Scientist: The target is a transthyretin-like family-containing protein from Strongyloides.
Target sequence: MQSIGVRGILKCGNEPASNVHVKLIDEDRGPDSDDLLDSSYTDHDGKFQLSGHAYELTNIDVELHILHDCNNNGKTCQREWLIRIPEKYISQDREPKKFINLGTLNLEVELEQEDKECK
Starting antibody Fv, HC then LC, each chain numbered sequentially: VH: QVQLKESGPGLVAPSQSLSITCTVSGFSLTKYWINWVRQPPEKGLEWLGMIRPSGSTSYNSALKSRLSITKDNSKSQVFLKMNSLQTDDTARYYCAMSHRTYPLQYWGQGTLVTVSA VL: NIMMTQSPSSLAVSAGEKVTMSCKSSQSLDLSPFLEIPLAWYQQKPGQSPKLLIYWVSKRDSGVPDRFTGSGSGTDFTLTINSVQTEDLAVYYCHQSLLGSTFGGGTKLEIK

Co-folded model of the target and the binder:
Amino acid sequence: MQSIGVRGILKCGNEPASNVHVKLIDEDRGPDSDDLLDSSYTDHDGKFQLSGHAYELTNIDVELHILHDCNNNGKTCQREWLIRIPEKYISQDREPKKFINLGTLNLEVELEQEDKECK
Amino acid sequence: QVQLKESGPGLVAPSQSLSITCTVSGFSLTKYWINWVRQPPEKGLEWLGMIRPSGSTSYNSALKSRLSITKDNSKSQVFLKMNSLQTDDTARYYCAMSHRTYPLQYWGQGTLVTVSA
Amino acid sequence: NIMMTQSPSSLAVSAGEKVTMSCKSSQSLDLSPFLEIPLAWYQQKPGQSPKLLIYWVSKRDSGVPDRFTGSGSGTDFTLTINSVQTEDLAVYYCHQSLLGSTFGGGTKLEIK
Repeated sequence: MQSIGVRGILKCGNEPASNVHVKLIDEDRGPDSDDLLDSSYTDHDGKFQLSGHAYELTNIDVELHILHDCNNNGKTCQREWLIRIPEKYISQDREPKKFINLGTLNLEVELEQEDKECK
Repeated sequence: QVQLKESGPGLVAPSQSLSITCTVSGFSLTKYWINWVRQPPEKGLEWLGMIRPSGSTSYNSALKSRLSITKDNSKSQVFLKMNSLQTDDTARYYCAMSHRTYPLQYWGQGTLVTVSA
Repeated sequence: NIMMTQSPSSLAVSAGEKVTMSCKSSQSLDLSPFLEIPLAWYQQKPGQSPKLLIYWVSKRDSGVPDRFTGSGSGTDFTLTINSVQTEDLAVYYCHQSLLGSTFGGGTKLEIK
């Protein structure tokens, strides 16, 4: 039994990034699909909080996926941040011992590992 | 078993274009990133660019005007095109796989490209 | 663009000695103190393709011996080989993939 809890604040420049879709994902590097652990949207201040758990024999690979339109110039495909949560913050219990505060993240940054998601 | 193999022209004349194909197996181009990296003889590694699962690309800013990276997901092939070759573009060209925040875990053996009149 | 500067450019040591090599970035690679830093180290033995050693600053890739350790944060990163073996003769490259993708110039390790 493994669990993780994260929280933080999203901005786009100087403005809160509200209503941003944030997902906590158990990443699978093999042929299998990724597992969704939790999903939410940021509030009007850009705040989010996510937590989830998994029944796996091996350590889970946790990623935070942030689907947003910051500096996306009206394009229909959204920018997707794909960032990894360090393994050491995973609890071996059903409930996380504490939530990791990621601080404030500015979505203007163009990460090498980001991608696009089109509907 | 993950494998990458580069196939290129070997010898190219100056001012011509380079085309190299990276053929991959053991993973899907709809899930994994492919990076191009070159190494001139007796010199260091230089990242050229990458293509993402979505087809979005990024390039080394110093070389961007001469580079194009495309792929065919169904054929498991990634293509590097480089225009206006000069002799200092002589290098071993590698393709390498990455995944999201993971680094360049699997590399091809590279293909030597010599630019000479 | 983030520049990666490695030092020294080369060094020679006897087998069994401890080796430390440096990699500096022109700007911080920390997006947040609680997120993985996309800093990696590659080993390239003569005539071979590069091989991943260390990723996320300090995580050893599968099969990499315990004598290889990575550390650092911000702009300063270190690869340490605690007891160098003759098979460690190689050039070592650091690499960042936070903003773009950049290799350092390499550190050549020779065994006396």
Every structure and every binding outcome here is computed from a modelled interface, not measured. Round 1 is HC T101L/LC L99A: a larger, greasy side chain in CDR-H3 and a trimmed one in CDR-L3. Is binding to the target preserved relative to the reference, the best design so far?

Colleague: No, it's predicted to be greatly reduced, so the starting design remains the reference. HC Thr101 packs against the target's Ile83, Arg84 and Gln113; Leu101 makes only slight contact with Leu82, Arg84 and Gln113. LC residue 99 sits at the edge either way. My inference is that a purely greasy side chain suits this partly polar spot poorly, though the LC mutation could contribute.

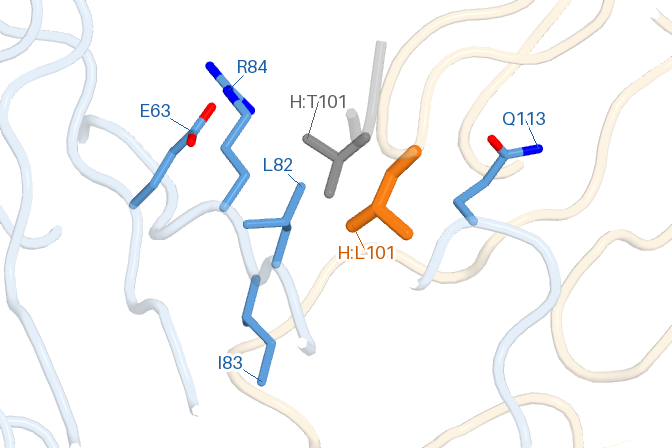
Close-up of HC T101L with target residues Glu63, Leu82, Ile83, Arg84 and Gln113; the old side chain is gray, the new one orange and the target's residues blue. The close-ups each come from a single predicted structure, whose polar contacts are dashed; the description keeps to bonds found in a majority of the models.

Scientist: Round 2 is HC R100Q/Q105W, both in CDR-H3. One mutation removes a positive charge, the other adds a large aromatic ring. Is it true that this variant binds more poorly than the reference?

Colleague: Yes, much more poorly, by prediction, and the reference stands. HC Arg100 forms salt bridges with the target's Asp34 and Glu63 and packs on Glu27 and Glu63. Gln105 has no lasting contact. The model finds no trustworthy arrangement for the variant, so its new contacts can't be read. Losing the charge that answers those acids is a likely reason, but Trp105 isn't cleared.

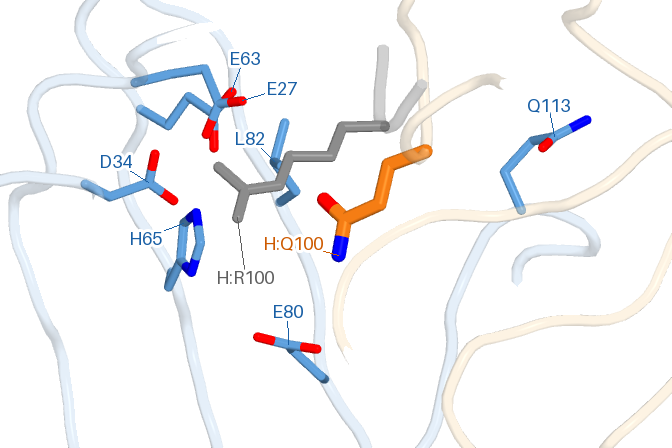
Close-up of HC R100Q with target residues Glu27, Asp34, Glu63, His65, Glu80, Leu82 and Gln113.

Scientist: Round 3 is HC T101I/LC L35R. A branched greasy residue enters CDR-H3, and a charged one replaces leucine in CDR-L1. Does that weaken or strengthen binding?

Colleague: It weakens it, and the predicted drop is large; the reference is unchanged. HC Ile101 still packs on the target's Leu82, Arg84 and Gln113, but loses Ile83. LC Leu35 packs on Ile83 and Leu102, while Arg35 only grazes Leu82, Leu111 and Gln113. A positive charge probably fits poorly in that greasy patch. The pairing hides how much each mutation costs.

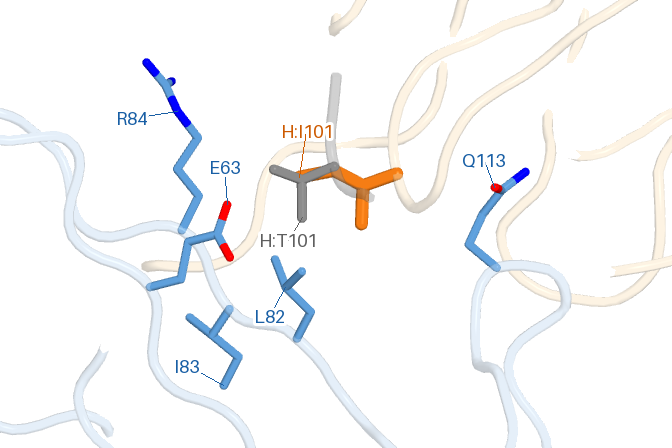
Close-up of HC T101I with target residues Glu63, Leu82, Ile83, Arg84 and Gln113.

Scientist: Round 4 is HC R100L/Y102Q, again within CDR-H3: a charge becomes greasy, and an aromatic ring becomes a shorter polar chain. Is binding preserved?

Colleague: No, it's predicted to fall sharply, so neither mutation is kept. HC Leu100 packs on the target's Glu63 and Leu82, but the salt bridges to Asp34 and Glu63 are gone. Tyr102 packs on Arg29 and hydrogen-bonds to Asp61; Gln102 holds no steady contact. HC Lys31 picks up a salt bridge with Asp34, evidently not enough to compensate. Leucine can't replace arginine's charge, which may explain part of the loss.

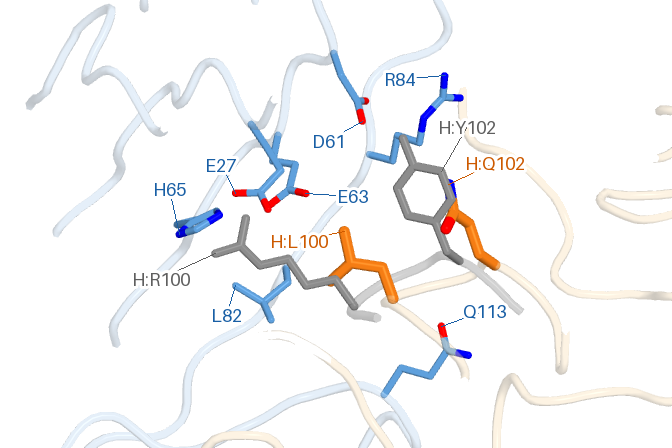
Close-up of HC R100L/Y102Q with target residues Glu27, Asp61, Glu63, His65, Leu82, Arg84 and Gln113.

Scientist: Round 5 is HC Y102R/LC G100P, putting a positive charge in CDR-H3 and a rigid residue in CDR-L3. Does this variant bind more poorly than the reference?

Colleague: No, predicted binding is comparable, and the reference stays as it was. That is surprising, because HC Arg102 loses Tyr102's contacts with the target's Arg29 and Asp61, and LC Pro100 loses Gly100's backbone hydrogen bond to Glu112. The whole binding pose shifts, however, and HC Trp33 gains hydrogen bonds to the backbone of Glu112 and Glu114. Gains and losses may roughly cancel.

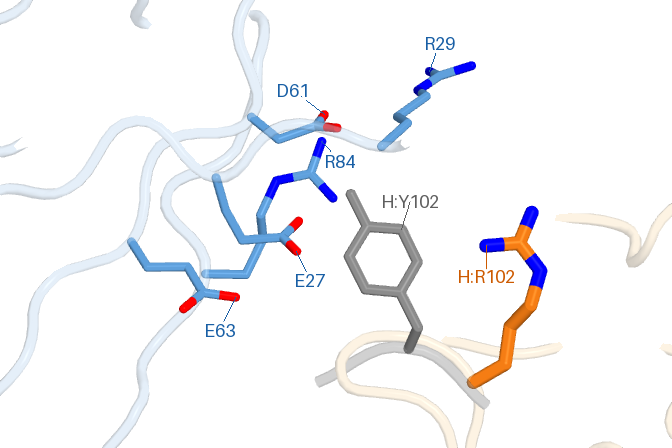
Close-up of HC Y102R with target residues Glu27, Arg29, Asp61, Glu63 and Arg84.

Scientist: Round 6 is LC E36P/S97R, with proline entering CDR-L1 and a long charged residue entering CDR-L3. Does it weaken or strengthen binding?

Colleague: Neither; it's predicted to hold steady, and the reference doesn't change. LC Glu36 pairs backbone to backbone with the target's Arg84 and packs on Arg84 and Pro86. Pro36 keeps the packing but loses the hydrogen bond. LC residue 97 touches Glu112 and Gln113 only lightly, as serine or arginine. The retained packing may be what keeps this edge in place.

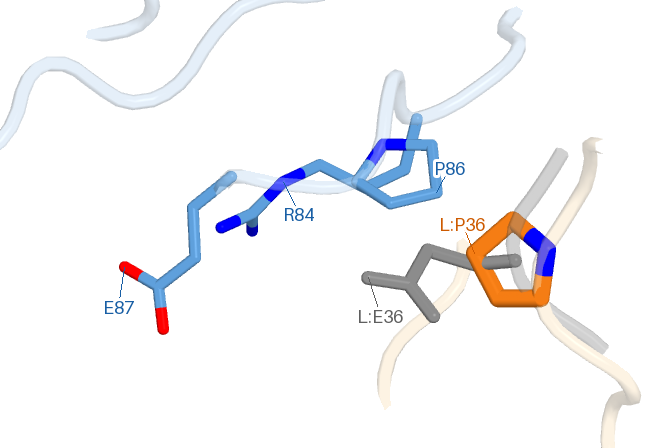
Close-up of LC E36P with target residues Arg84, Pro86 and Glu87.

Scientist: Round 7 is HC W33Y/LC L98H: a smaller aromatic in CDR-H1 and a polar ring for leucine in CDR-L3. Is binding preserved?

Colleague: No, the prediction is a large loss, and the reference remains. HC Trp33 packs on the target's Leu82, and LC Leu98 pairs backbone to backbone with Glu112. With both residues changed, the model settles on no reliable pose, so the contacts can't show which mutation matters more.

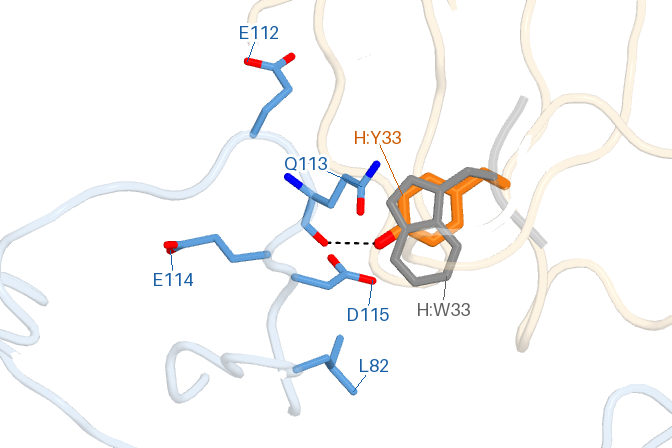
Close-up of HC W33Y with target residues Leu82, Glu112, Gln113, Glu114 and Asp115.

Scientist: Round 8 is HC P53A/LC L35I, a small trim in CDR-H2 and a reshaped greasy side chain in CDR-L1. Does it bind more poorly than the reference?

Colleague: No, it's predicted to bind more strongly, and both mutations carry forward in a new reference. HC residue 53 touches the target's Asp115 only lightly before and after. LC Ile35 still packs on Ile83 and exchanges Leu102 for Leu105. Elsewhere, HC Trp33 gains packing on Gln113 and Asp115, and HC Arg100 on Leu82. Isoleucine keeps the greasy match, but the contacts don't divide the credit.

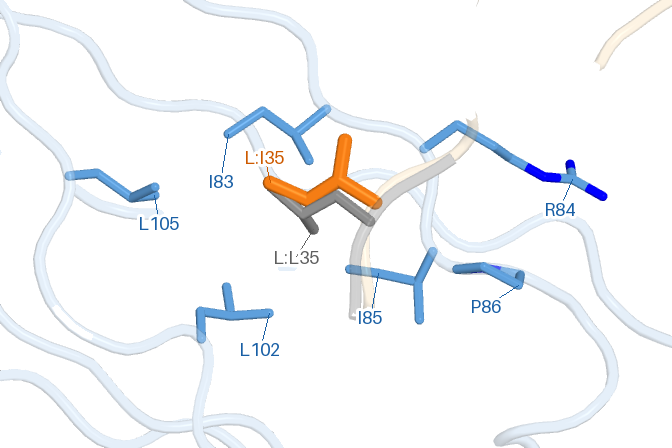
Close-up of LC L35I with target residues Ile83, Arg84, Ile85, Pro86, Leu102 and Leu105.

Scientist: Round 9 is HC H99Y/LC F34Y, bringing tyrosine into both CDR-H3 and CDR-L1. Does it weaken or strengthen binding?

Colleague: It strengthens it, by prediction, so both tyrosines join the reference. HC His99 hydrogen-bonds to and packs on the target's Glu27; Tyr99 gives up that hydrogen bond but packs on both Glu27 and Arg29. LC Tyr34 packs on Tyr89, Ile100 and Asn101, just as Phe34 does. The wider aromatic contact at HC 99 may help, though the two mutations aren't separated.

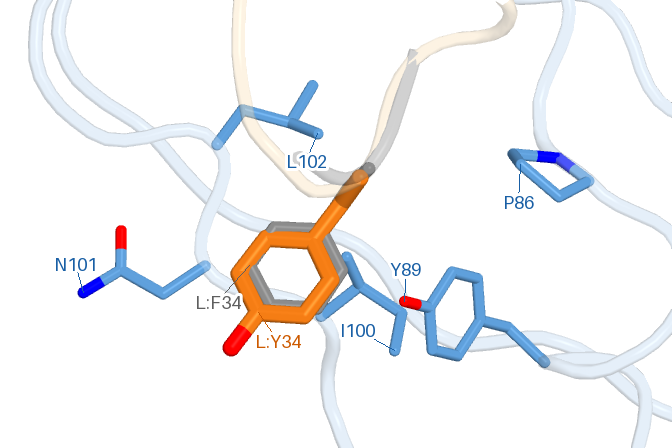
Close-up of LC F34Y with target residues Pro86, Tyr89, Ile100, Asn101 and Leu102.

Scientist: Round 10 is HC W33G/LC L31F. CDR-H1 loses a large side chain while CDR-L1 gains a ring. Is binding preserved?

Colleague: No, it's predicted to be reduced, and the round 9 reference holds. HC Trp33 packs on the target's Leu82, Gln113 and Asp115, whereas Gly33 has no steady contact. LC Phe31 actually reaches further than Leu31, packing on Trp81 and Val109 as well as Leu111. The extra greasy contact probably doesn't repay the missing tryptophan.

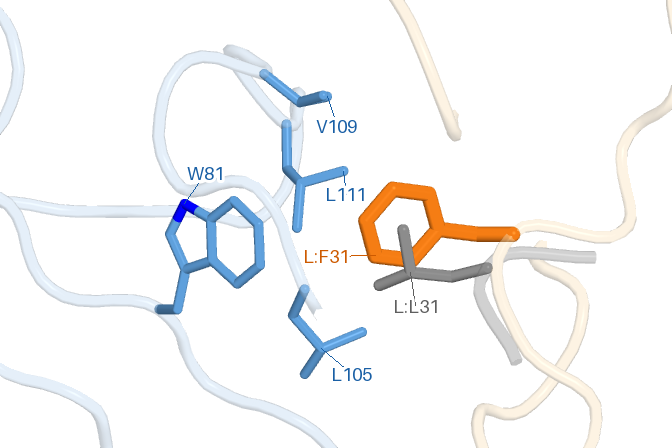
Close-up of LC L31F with target residues Trp81, Leu105, Val109 and Leu111.

Scientist: Round 11 is HC T101I/Y102F, two CDR-H3 mutations that each remove a hydroxyl. Does the variant bind more poorly than the reference?

Colleague: Yes, far more poorly, by prediction, and neither is adopted. HC Ile101 keeps its backbone hydrogen bond to the target's Gln113 but no longer packs on Leu82 or Ile83. In the reference, Tyr102 hydrogen-bonds to Glu27 and Arg84; Phe102 only packs on Arg29. The lost polar contacts are a plausible cause, with the two mutations' shares unresolved.

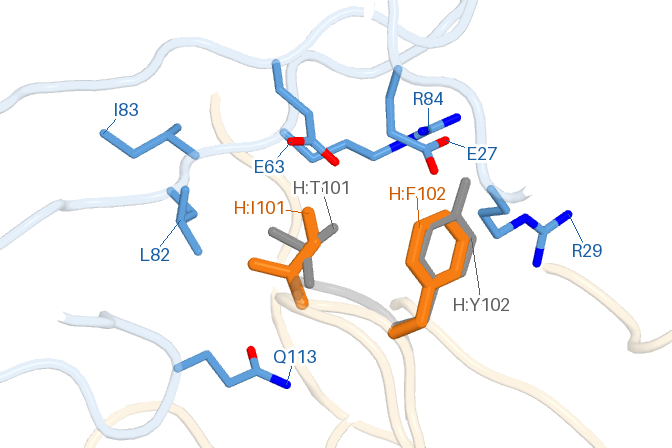
Close-up of HC T101I/Y102F with target residues Glu27, Arg29, Glu63, Leu82, Ile83, Arg84 and Gln113.

Scientist: Round 12 is HC R100M/LC S101R. An uncharged chain replaces arginine in CDR-H3, while arginine replaces serine in CDR-L3. Does that weaken or strengthen binding?

Colleague: It weakens it, and the predicted loss is large; the reference is kept. HC Arg100 bridges the target's Asp34 and Glu63 and packs on Leu82, while LC Ser101 packs on Glu112. The variant yields no dependable pose. Methionine can't supply the missing charge, a likely part of the problem, but LC Arg101 may add to it.

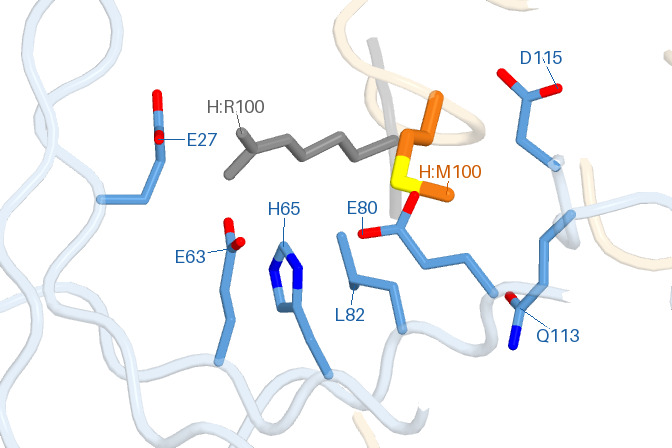
Close-up of HC R100M with target residues Glu27, Glu63, His65, Glu80, Leu82, Gln113 and Asp115.

Scientist: Round 13 is HC L104I/LC G100L, a subtle reshaping in CDR-H3 and a greasy side chain where CDR-L3 has none. Is binding preserved?

Colleague: Preserved and improved, according to the prediction, so both enter the reference. The direct contacts don't explain it: HC residue 104 has no steady contact before or after, and LC residue 100 only brushes the target's Glu112. Elsewhere, HC Thr101 gains packing and a hydrogen bond to Glu63, while HC Trp47 loses its packing on Glu112. An indirect effect is possible.

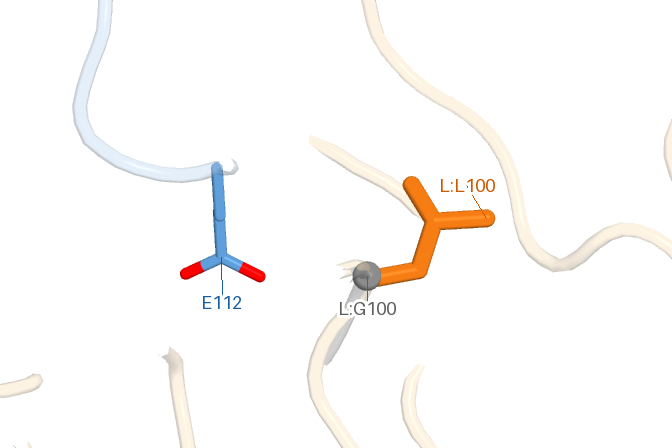
Close-up of LC G100L with target residue Glu112.

Scientist: Round 14 is HC W33F/Y99H, a smaller aromatic in CDR-H1 and a return to the starting histidine in CDR-H3. Does it bind more poorly than the reference?

Colleague: Yes, it's predicted to bind more poorly, and the reference stays put. HC Phe33 keeps the target's Gln113 and Asp115 but loses Leu82. His99 has no steady contact, where Tyr99 packs on Glu27 and Arg29. Reduced aromatic contact at both sites fits the result, without showing which matters more.

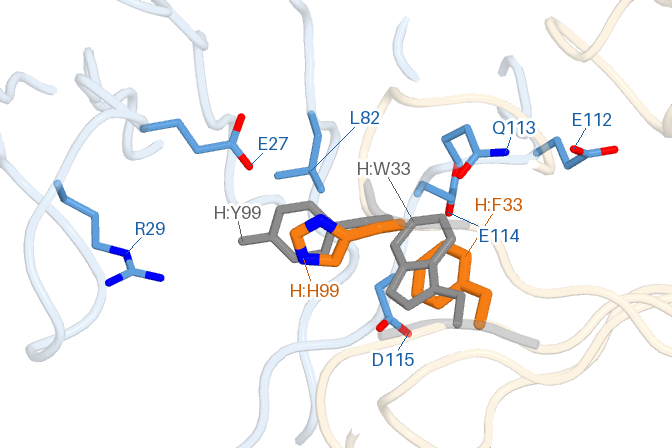
Close-up of HC W33F/Y99H with target residues Glu27, Arg29, Leu82, Glu112, Gln113, Glu114 and Asp115.

Scientist: Round 15 is HC Y32E/LC L31T, an acid for an aromatic in CDR-H1 and a small polar residue for leucine in CDR-L1. Does it weaken or strengthen binding?

Colleague: It weakens it, with a large predicted drop, and the reference is retained. HC Tyr32's side chain hydrogen-bonds to the backbone of the target's Arg29; Glu32 merely grazes Gly30. LC Leu31 packs on Leu111, and Thr31 has no steady contact. Losing both contacts is a reasonable explanation, but their shares are unknown.

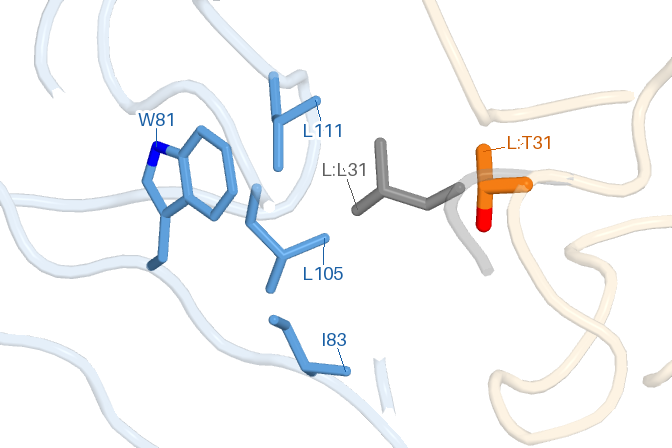
Close-up of LC L31T with target residues Trp81, Ile83, Leu105 and Leu111.

Scientist: Which design is best overall?

Colleague: The one from round 13, with HC P53A/H99Y/L104I and LC F34Y/L35I/G100L. It's predicted to bind far more strongly than the starting design.
Best design, HC then LC: VH: QVQLKESGPGLVAPSQSLSITCTVSGFSLTKYWINWVRQPPEKGLEWLGMIRASGSTSYNSALKSRLSITKDNSKSQVFLKMNSLQTDDTARYYCAMSYRTYPIQYWGQGTLVTVSA VL: NIMMTQSPSSLAVSAGEKVTMSCKSSQSLDLSPYIEIPLAWYQQKPGQSPKLLIYWVSKRDSGVPDRFTGSGSGTDFTLTINSVQTEDLAVYYCHQSLLLSTFGGGTKLEIK

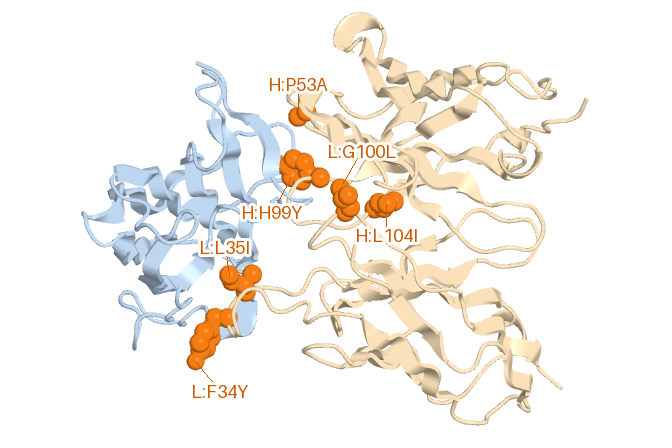
The whole final complex, with the target pale blue, the binder pale orange and the side chains that differ from the start shown as orange spheres.

Scientist: So what does this target want from a binder?

Colleague: The predictions most consistently favor a positive charge at HC 100, facing the target's Asp34 and Glu63. Glutamine, leucine and methionine all fare far worse there, though each arrives with another mutation. Next door, they favor threonine at HC 101, small and partly polar; leucine once and isoleucine twice accompany large losses.

At HC 33, tryptophan is the safest choice, since tyrosine, phenylalanine and glycine all appear in weaker variants. Tyrosine at HC 99 looks favorable beside Glu27 and Arg29, and tyrosine at HC 32 is worth keeping. HC 102 is less clear: tyrosine makes good contacts, yet arginine there comes out level in a shifted pose.

On the LC, keep 35 greasy, with isoleucine favored over arginine, to meet Ile83 and the leucines nearby. Leucine suits 31 against Leu111, and an aromatic suits 34 against Tyr89. LC 36 and 100 seem more forgiving.

Avoid removing the HC 100 charge, making HC 101 wholly greasy, shrinking HC Trp33 or placing a charge at LC 35. Because every round pairs two mutations, these are leanings, not isolated effects.